# Mutations at the interface of a minibinder and an SDR family oxidoreductase

A lone phenylalanine supplies the only aromatic side chain in this site on an SDR family NAD(P)-dependent oxidoreductase from Actinomycetes. It lies in a loop, among aliphatic residues from a helix and several strands, with charged groups around them. A 90-residue minibinder meets this surface with two helices.

Target sequence: MDGVNDTKTALVTGANKGIGLAIARGLGSIGFTVAVGARDEKNREKAVEELRAAGVDAFGVALDVTSEDSVAAAAKGLDRLNVLVNNAGIGGKLDGGAQDPTTLDLDVLRTVLDTNVFGVVRVTNAMLPLLREAESPRIVNVSSNMGSLKLRTGPVLAAYAPSKTMLNSITVQYARVLADTNVIINAS

Starting binder sequence: SEEERRIRRLFERKGRRLPRVMREEERLDKRKAREEYERRAREGEGSPEEDRRDYREDLEEVKMDRKIGHRIIASVLEAYKQYYLRKARQ

Folding the sequences together gives this model.
């Protein structure tokens, strides 16, 4: 069973709470070493402690997806990477109907896009060299059905929903460029 | 082959473990949501109606997070299983 028992490493961005932490725990439970990507040191350390208490082989990675320097440092600090889960994201401010497109503060839109879209591009491009070295590498972009152009139900989210539409589209472009490589990418 | 059978058994064990881990994580997150609801009610930070609505929303978020997370992990597990089965057949 060549390679099947080799330890594999997964990086989950925004992994200190919520769905990111759940993904980290689940990947750990099936045998991955998990890099907990998070920007805040205290929250990152707490998440690593919780994962280790649950039996997960986890370690922290300081990672602010809106910072090129942070992303570059995170990539430099990893010696291997088999799975990248791009989960870090924000919903934007929702106070007083802030995501109604007829009144939307464009700084909210810019901030949401910088995390949910540009951040994914920054991290993905920085991690591609490590992923290309791995056996059967995968990239999973955590998206939302709110990014579907066919859905007409749910809240009006003029920053968040378009960010997930754009993420879905960029995921397709990565898949096309990476099609002749060993790297598999999808949105989920 | 014997290698294929060993690979299937390995991934079957991993697959059986995953639902249990996800259920335990869901249970813990529901407990956290309940404790926050009880804290808000005790400290009077919102109306009873607002507190109940917020709690229901927290519970729905926990359920959705678990569904999405489980789908992602199961997909990764299946992909690696098929990769190693294919490699063993060569």
């Amino acid at each position: 069973m060549d390679g099947v028992n080799d330890t594999k490493t997964a990086l989950v961005t925004g992994a200190n709470k919520g769905i990111g932490l759940a993904i980290a725990r689940g990947l750990g439970s099936i045998g991955f070493t998990v890099a907990v990507g998070a920007r805040d040191e205290k929250n990152r350390e707490k998440a690593v402690e919780e994962l280790r208490a649950a039996g997960v082989d986890a370690f922290g990675v300081a990672l602010d997806v809106t910072s090129e320097d942070s992303v570059a440092a995170a990539a430099k600090g990893l010696d291997r990477l088999n799975v990248l889960v791009n989960n870090a994201g924000i919903g934007g401010k929702l106070d007083g109907g802030a995501q109604d497109p007829t009144t939307l503060d464009l700084d909210v839109l810019r901030t949401v896009l910088d995390t949910n879209v540009f951040g994914v591009v920054r991290v993905t491009n920085a991690m591609l060299p490590l992923l290309r070295e791995a056996e059967s590498p995968r990239i999973v972009n955590v998206s939302s059905n709110m990014g579907s152009l066919k859905l007409r139900t749910g809240p009006v989210l003029a920053a968040y929903a378009p960010s997930k539409t754009m993420l879905n589209s960029i995921t397709v472009q990565y898949a096309r460029v990476l099609a002749d490589t060993n790297v598999i990418i999808n949105a989920s | 082959s014997e290698e294929e059978r060993r690979i299937r058994r390995l991934f079957e064990r991993k697959g059986r473990r995953l639902p249990r881990v996800m259920r335990e994580e869901e249970r813990l997150d529901k407990r956290k949501a309940r404790e926050e609801y009880e804290r808000r009610a005790r400290e009077g930070e919102g109306s009873p109606e607002e507190d109940r609505r917020d709690y229901r929303e927290d519970l729905e978020e926990v359920k959705m997070d678990r569904k999405i997370g489980h789908r992602i992990i199961a997909s990764v597990l299946e992909a690696y299983k098929q990769y190693y089965l294919r490699k063993a057949r060569q």

All structures and outcomes here are computed predictions, and none has been checked by experiment. Each variant is made from the incumbent, the best design so far, and ranked against it. Mutations always refer to the binder.

## Glu25Gly

Glu25, in binder helix 1, rests against target Ala22 and forms a salt bridge with target Arg25. With glycine in its place, the predicted grip is greatly loosened. No reliable pose emerges, but losing the charge pair and destabilizing the helix are both plausible causes.

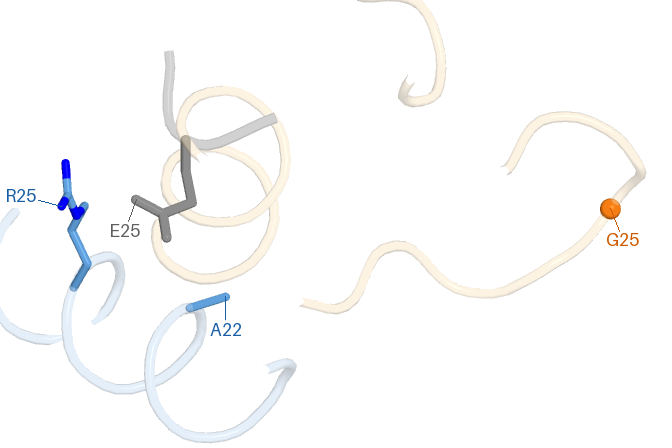
Glu25Gly laid onto the earlier pose, with the old side chain in gray, the new residue in orange and target Ala22 and Arg25 in blue. Only one of the repeated predictions is pictured each time, with dashes for its possible hydrogen bonds; a bond that most other predictions lack is treated as absent in the text.

## Tyr80Leu

Tyr80, in binder helix 2, lies among target Lys8, Phe32, Val83 and Ser136, hydrogen bonding to the serine's backbone. Tyr80Leu makes predicted binding much weaker. The variant cannot be placed with confidence; leucine presumably lacks the reach of the ring, and it has no hydroxyl.

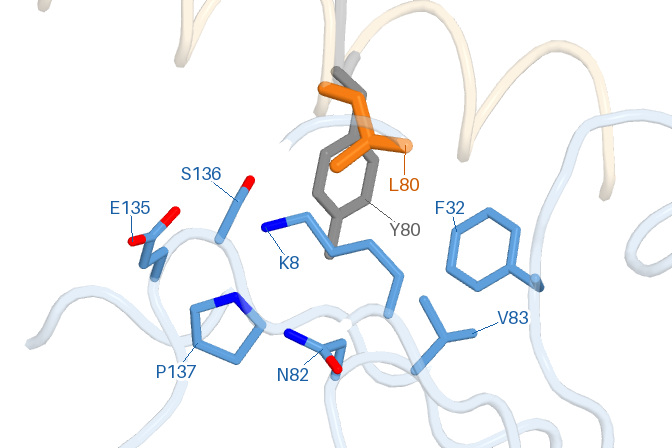
Tyr80Leu amid target residues including Lys8, Phe32, Val83 and Ser136.

## Ile73Val/Val76Ile

In binder helix 2, Ile73 contacts target Ile23, Gly26, Leu27 and Ile30, while Val76 contacts target Leu27 and Phe32. The exchange merits attention because it greatly improves modelled binding, and it becomes the incumbent.

Val73 keeps the same partners, and Ile76 additionally reaches the target's strand residues Val83 and Val140. Elsewhere, binder Asp65 gains target Gly18, binder Ile72 trades target Val140 for Ile23, and binder Leu10 leaves target Val4. Redistributing bulk may seat the helix better, though neither mutation can be credited alone.

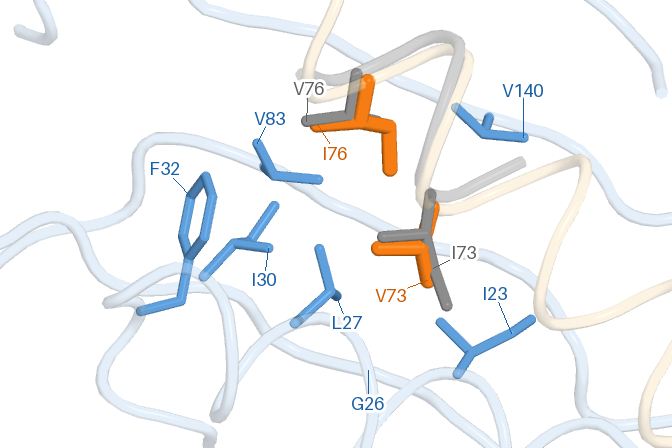
Ile73Val/Val76Ile with target Ile23, Gly26, Leu27, Ile30, Phe32, Val83 and Val140.

## Lys87Met

Lys87, near the end of binder helix 2, forms a salt bridge with target Glu135. The main point about Lys87Met is that it leaves the predicted interaction essentially alone, so the incumbent stands. Methionine finds no lasting partner, suggesting that this peripheral bridge contributes little.

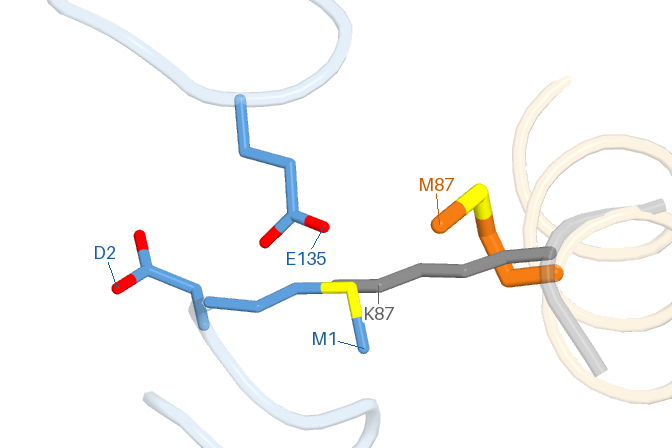
Lys87Met with target Met1, Asp2 and Glu135.

## Tyr84Lys

Tyr84, in binder helix 2, touches target Gly3, Val4, Lys8 and Glu135, hydrogen bonding to the glycine backbone and the charged side chains. With lysine substituted, the computed grip stays about as it was, and the incumbent is kept. Lys84 only grazes target Glu135, while binder Phe11 and Tyr80 lose target Val4 and Arg138, respectively. The tyrosine's network appears dispensable.

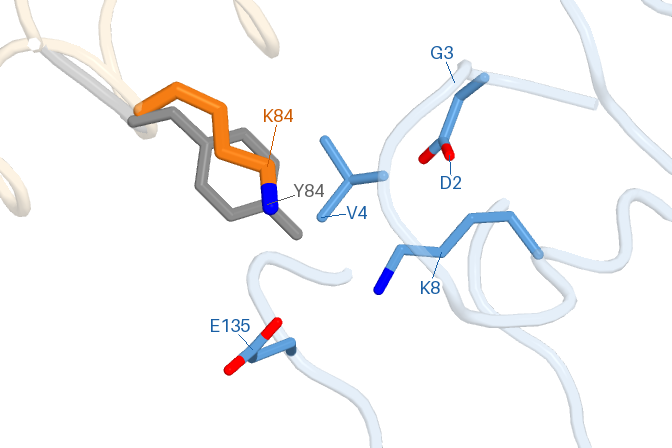
Tyr84Lys with target Asp2, Gly3, Val4, Lys8 and Glu135.

## Arg71Val

Arg71, in binder helix 2, makes only glancing contact with target Ser188. Arg71Val makes expected binding far weaker and yields no dependable pose. The contacts do not explain so large a loss; the removed charge or valine's poorer helix propensity might contribute.

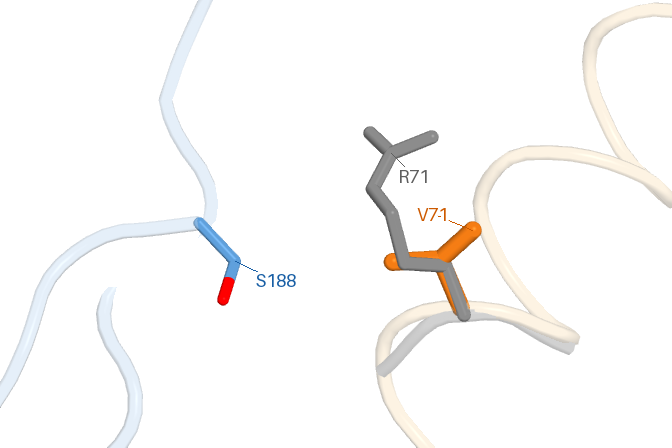
Arg71Val beside target Ser188.

## Glu25Gly in the Ile73Val/Val76Ile background

In the incumbent, Glu25 lies against target Ala22 and Arg25 and forms a salt bridge with the latter. Glu25Gly deserves a look here because it severely impairs predicted binding. The pose is again uncertain, implying that the repacked helix 2 cannot compensate.

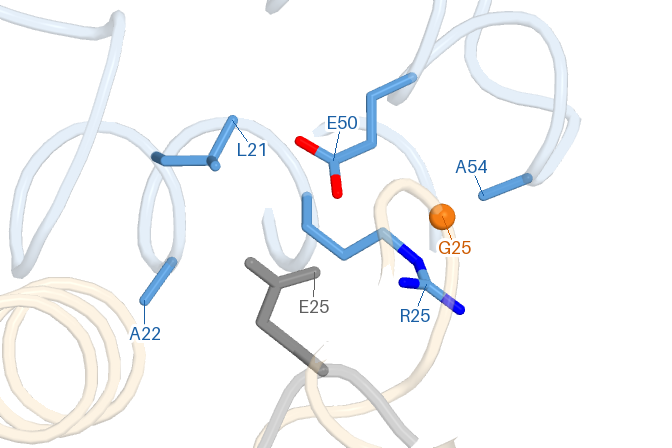
Glu25Gly laid onto the earlier pose, with target Leu21, Ala22, Arg25, Glu50 and Ala54.

## Lys32Glu/Tyr84Asp

Lys32, in binder helix 1, pairs with target Glu50, while binder Tyr84 engages target Gly3, Val4, Lys8 and Glu135. The thing to note about these mutations is that they scarcely alter the modelled interaction, and neither is carried forward. Glu32 forms a salt bridge with target Lys46, Asp84 has no stable contact, and binder Phe11 loses target Val4. The new charge pair may stand in for the old.

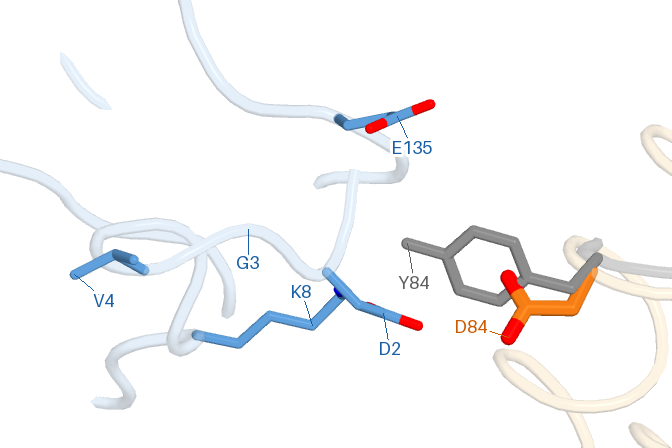
Tyr84Asp with target Asp2, Gly3, Val4, Lys8 and Glu135.

## Val21Tyr

Val21, in binder helix 1, sits against target Arg25 and Ser29. When it becomes tyrosine, the predicted grip is much the same, and the incumbent remains. Tyr21 keeps those partners and adds hydrogen bonds, from its own backbone to target Arg25 and from its side chain to the backbone of target Ala54. Such bonds may merely replace bonds to water.

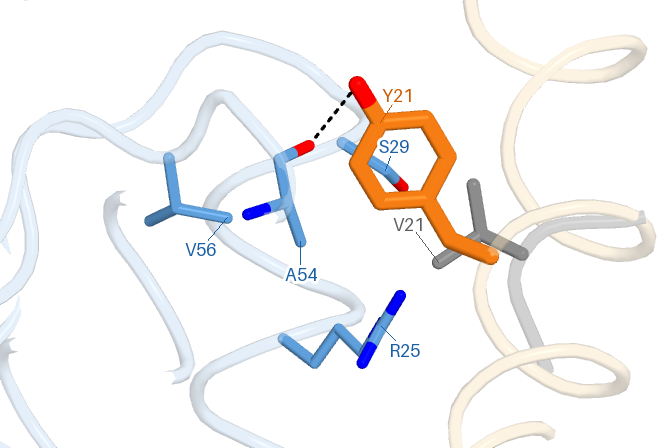
Val21Tyr with target Arg25, Ser29, Ala54 and Val56.

## Ile76Asp

Binder Ile76 fits among target Leu27, Phe32, Val83 and Val140. Ile76Asp makes computed binding little different, and isoleucine is retained. Aspartate gives up the hydrophobic contacts but forms a salt bridge with target Arg138, which may offset the loss.

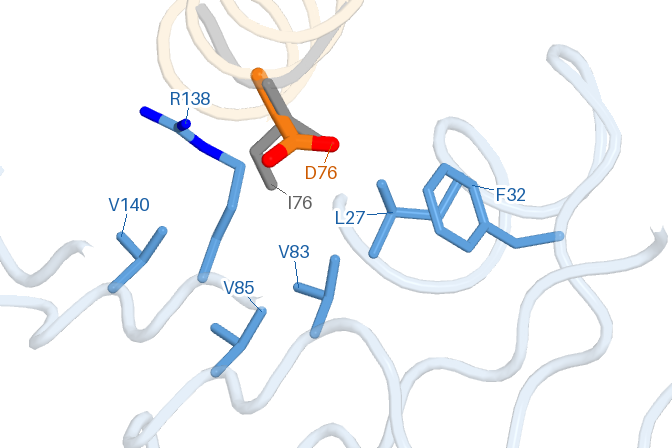
Ile76Asp with target Leu27, Phe32, Val83, Val85, Arg138 and Val140.

## Asp65Leu/Ile76Trp

Asp65, in binder helix 2, touches target Gly18 and Ile19, and binder Ile76 occupies the patch beside target Phe32. The pair of mutations is of interest because it sharply impairs predicted binding. Leu65 keeps the same neighbours, whereas Trp76 contacts target Val83, Arg138 and Val140 but loses Leu27 and Phe32. The indole may be too large, although an effect of Leu65 cannot be excluded.

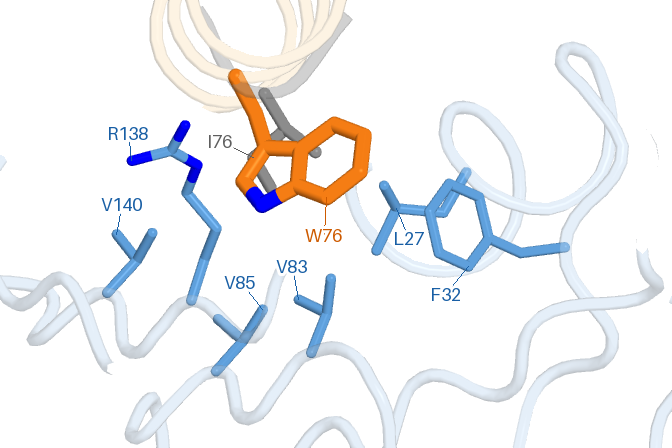
Ile76Trp with target Leu27, Phe32, Val83, Val85, Arg138 and Val140.

## Tyr80Gln

The incumbent's Tyr80 contacts target Lys8, Phe32, Val83, Ser136 and Arg138, still bonding to the serine's backbone. The essential point about Tyr80Gln is that it greatly weakens the predicted interaction. The binder adopts another pose, with Gln80 just brushing target Ile19, Val142 and Ser188. Together with the leucine variant, this suggests that neither polarity nor hydrophobicity alone replaces tyrosine.

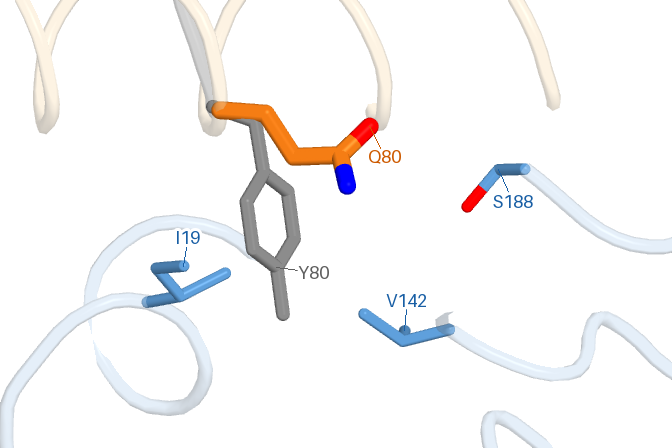
Tyr80Gln with the old binder laid onto the new pose, near target Ile19, Val142 and Ser188.

## Val73Met

Binder Val73 faces Ile23, Gly26, Leu27 and Ile30 on the target helix. Methionine is substituted, and the modelled grip is thereby much loosened. The pose changes, and Met73 meets target Ser188 instead. The shallow hollow at the target's glycine probably cannot accommodate a long side chain.

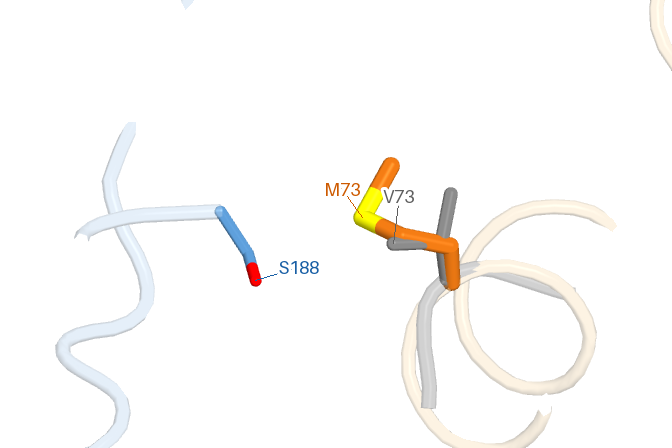
Val73Met with the old binder laid onto the new pose, beside target Ser188.

## Asp29His

Asp29, in binder helix 1, has no persistent contact with the target. Asp29His makes predicted binding stronger, and this variant becomes the incumbent. His29 hydrogen bonds to target Glu50, a carboxylate that a hydrogen bond donor likely suits better than another negative charge does.

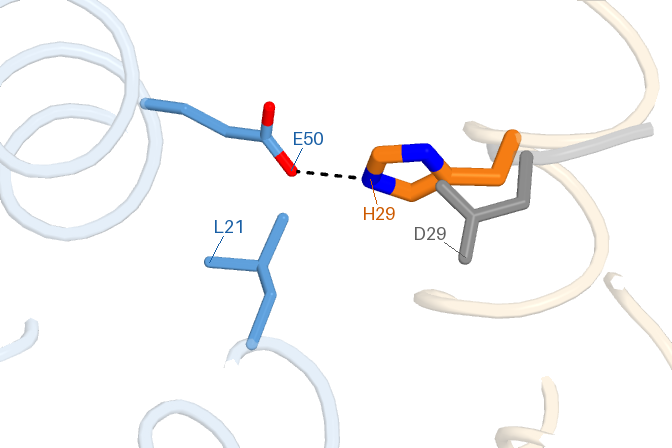
Asp29His with target Leu21 and Glu50.

## Met22Gly

Met22, in binder helix 1, covers target Ala22. Met22Gly warrants attention because it strongly impairs computed binding. Glycine makes no lasting contact, binder Glu24 loses its salt bridge to target Arg25, and binder Leu28 and His29 part from target Glu50. These wider losses suggest that a whole stretch of helix is unsettled.

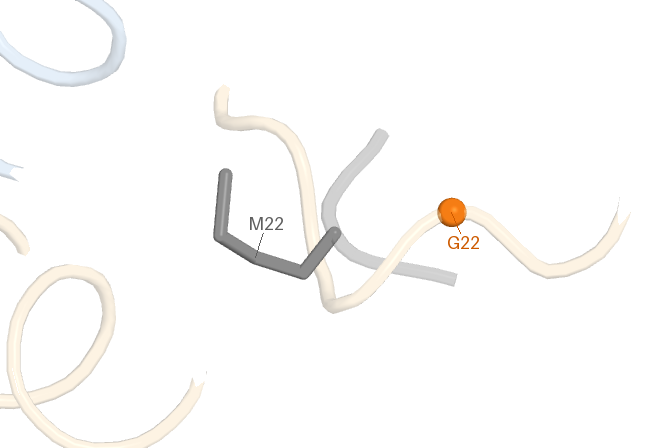
Met22Gly with the old binder laid onto the new pose and no target residue near enough to draw.

## Glu25Gly/Arg52Glu

Binder Glu25 pairs with target Arg25, although it lies near the like charge of target Glu50; Arg52, in binder helix 2, has no regular target partner. What matters about these mutations is that together they greatly weaken the expected interaction. The pose shifts, and neither new residue holds a contact. Glu25Gly is the likelier cause, given its effect alone in earlier backgrounds.

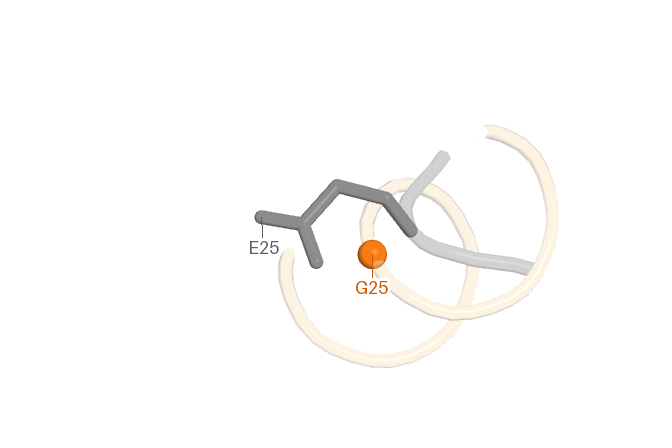
Glu25Gly with the old binder laid onto the new pose and no target residue within drawing range.

## Arg66Tyr

Arg66, in binder helix 2, makes no consistent target contact. With tyrosine there, the predicted grip is tightened, and the variant becomes the incumbent. Tyr66 settles against target Ala22, while binder Glu24 and Leu28 lose target Arg25 and Glu50, respectively. Covering the alanine's methyl group with a ring plausibly outweighs those losses.

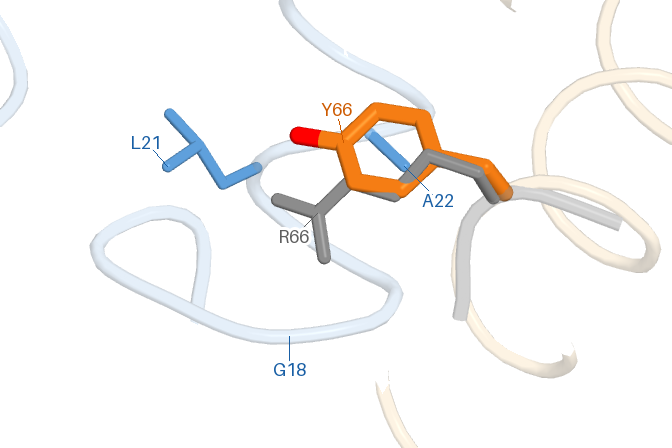
Arg66Tyr with target Gly18, Leu21 and Ala22.

## Asp29His/Arg66Tyr/Ile73Val/Val76Ile

The best design overall carries these four mutations. Its interface is confidently modelled, and its predicted binding is far better than that of the start.

Final binder sequence: SEEERRIRRLFERKGRRLPRVMREEERLHKRKAREEYERRAREGEGSPEEDRRDYREDLEEVKMDYKIGHRIVASILEAYKQYYLRKARQ

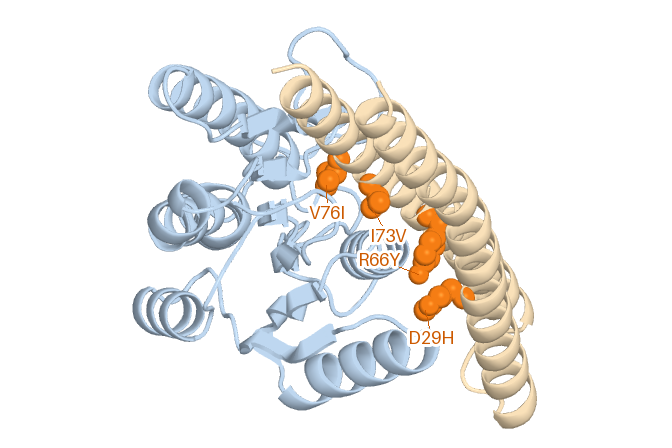
The final complex, with the target in pale blue, the binder in pale orange and side chains that differ from the start as orange spheres.

The predictions favor a binder whose helix 2 carries the central packing: compact valine at 73 against the target helix, isoleucine at 76 reaching the strands, and tyrosine at 80 beside target Phe32. Aspartate is tolerated at 76, apparently through target Arg138. Around this core, they favor binder Glu25 opposite target Arg25, a donor such as histidine at 29 facing target Glu50, and binder Met22 and Tyr66 over target Ala22. Binder Arg71 is best kept, although its role is unclear.

Binder positions 21, 32, 84 and 87 accept the substitutions tried, even where contacts disappear. The predictions argue against glycine at 22 or 25, methionine at 73, leucine or glutamine at 80, and tryptophan at 76 combined with leucine at 65.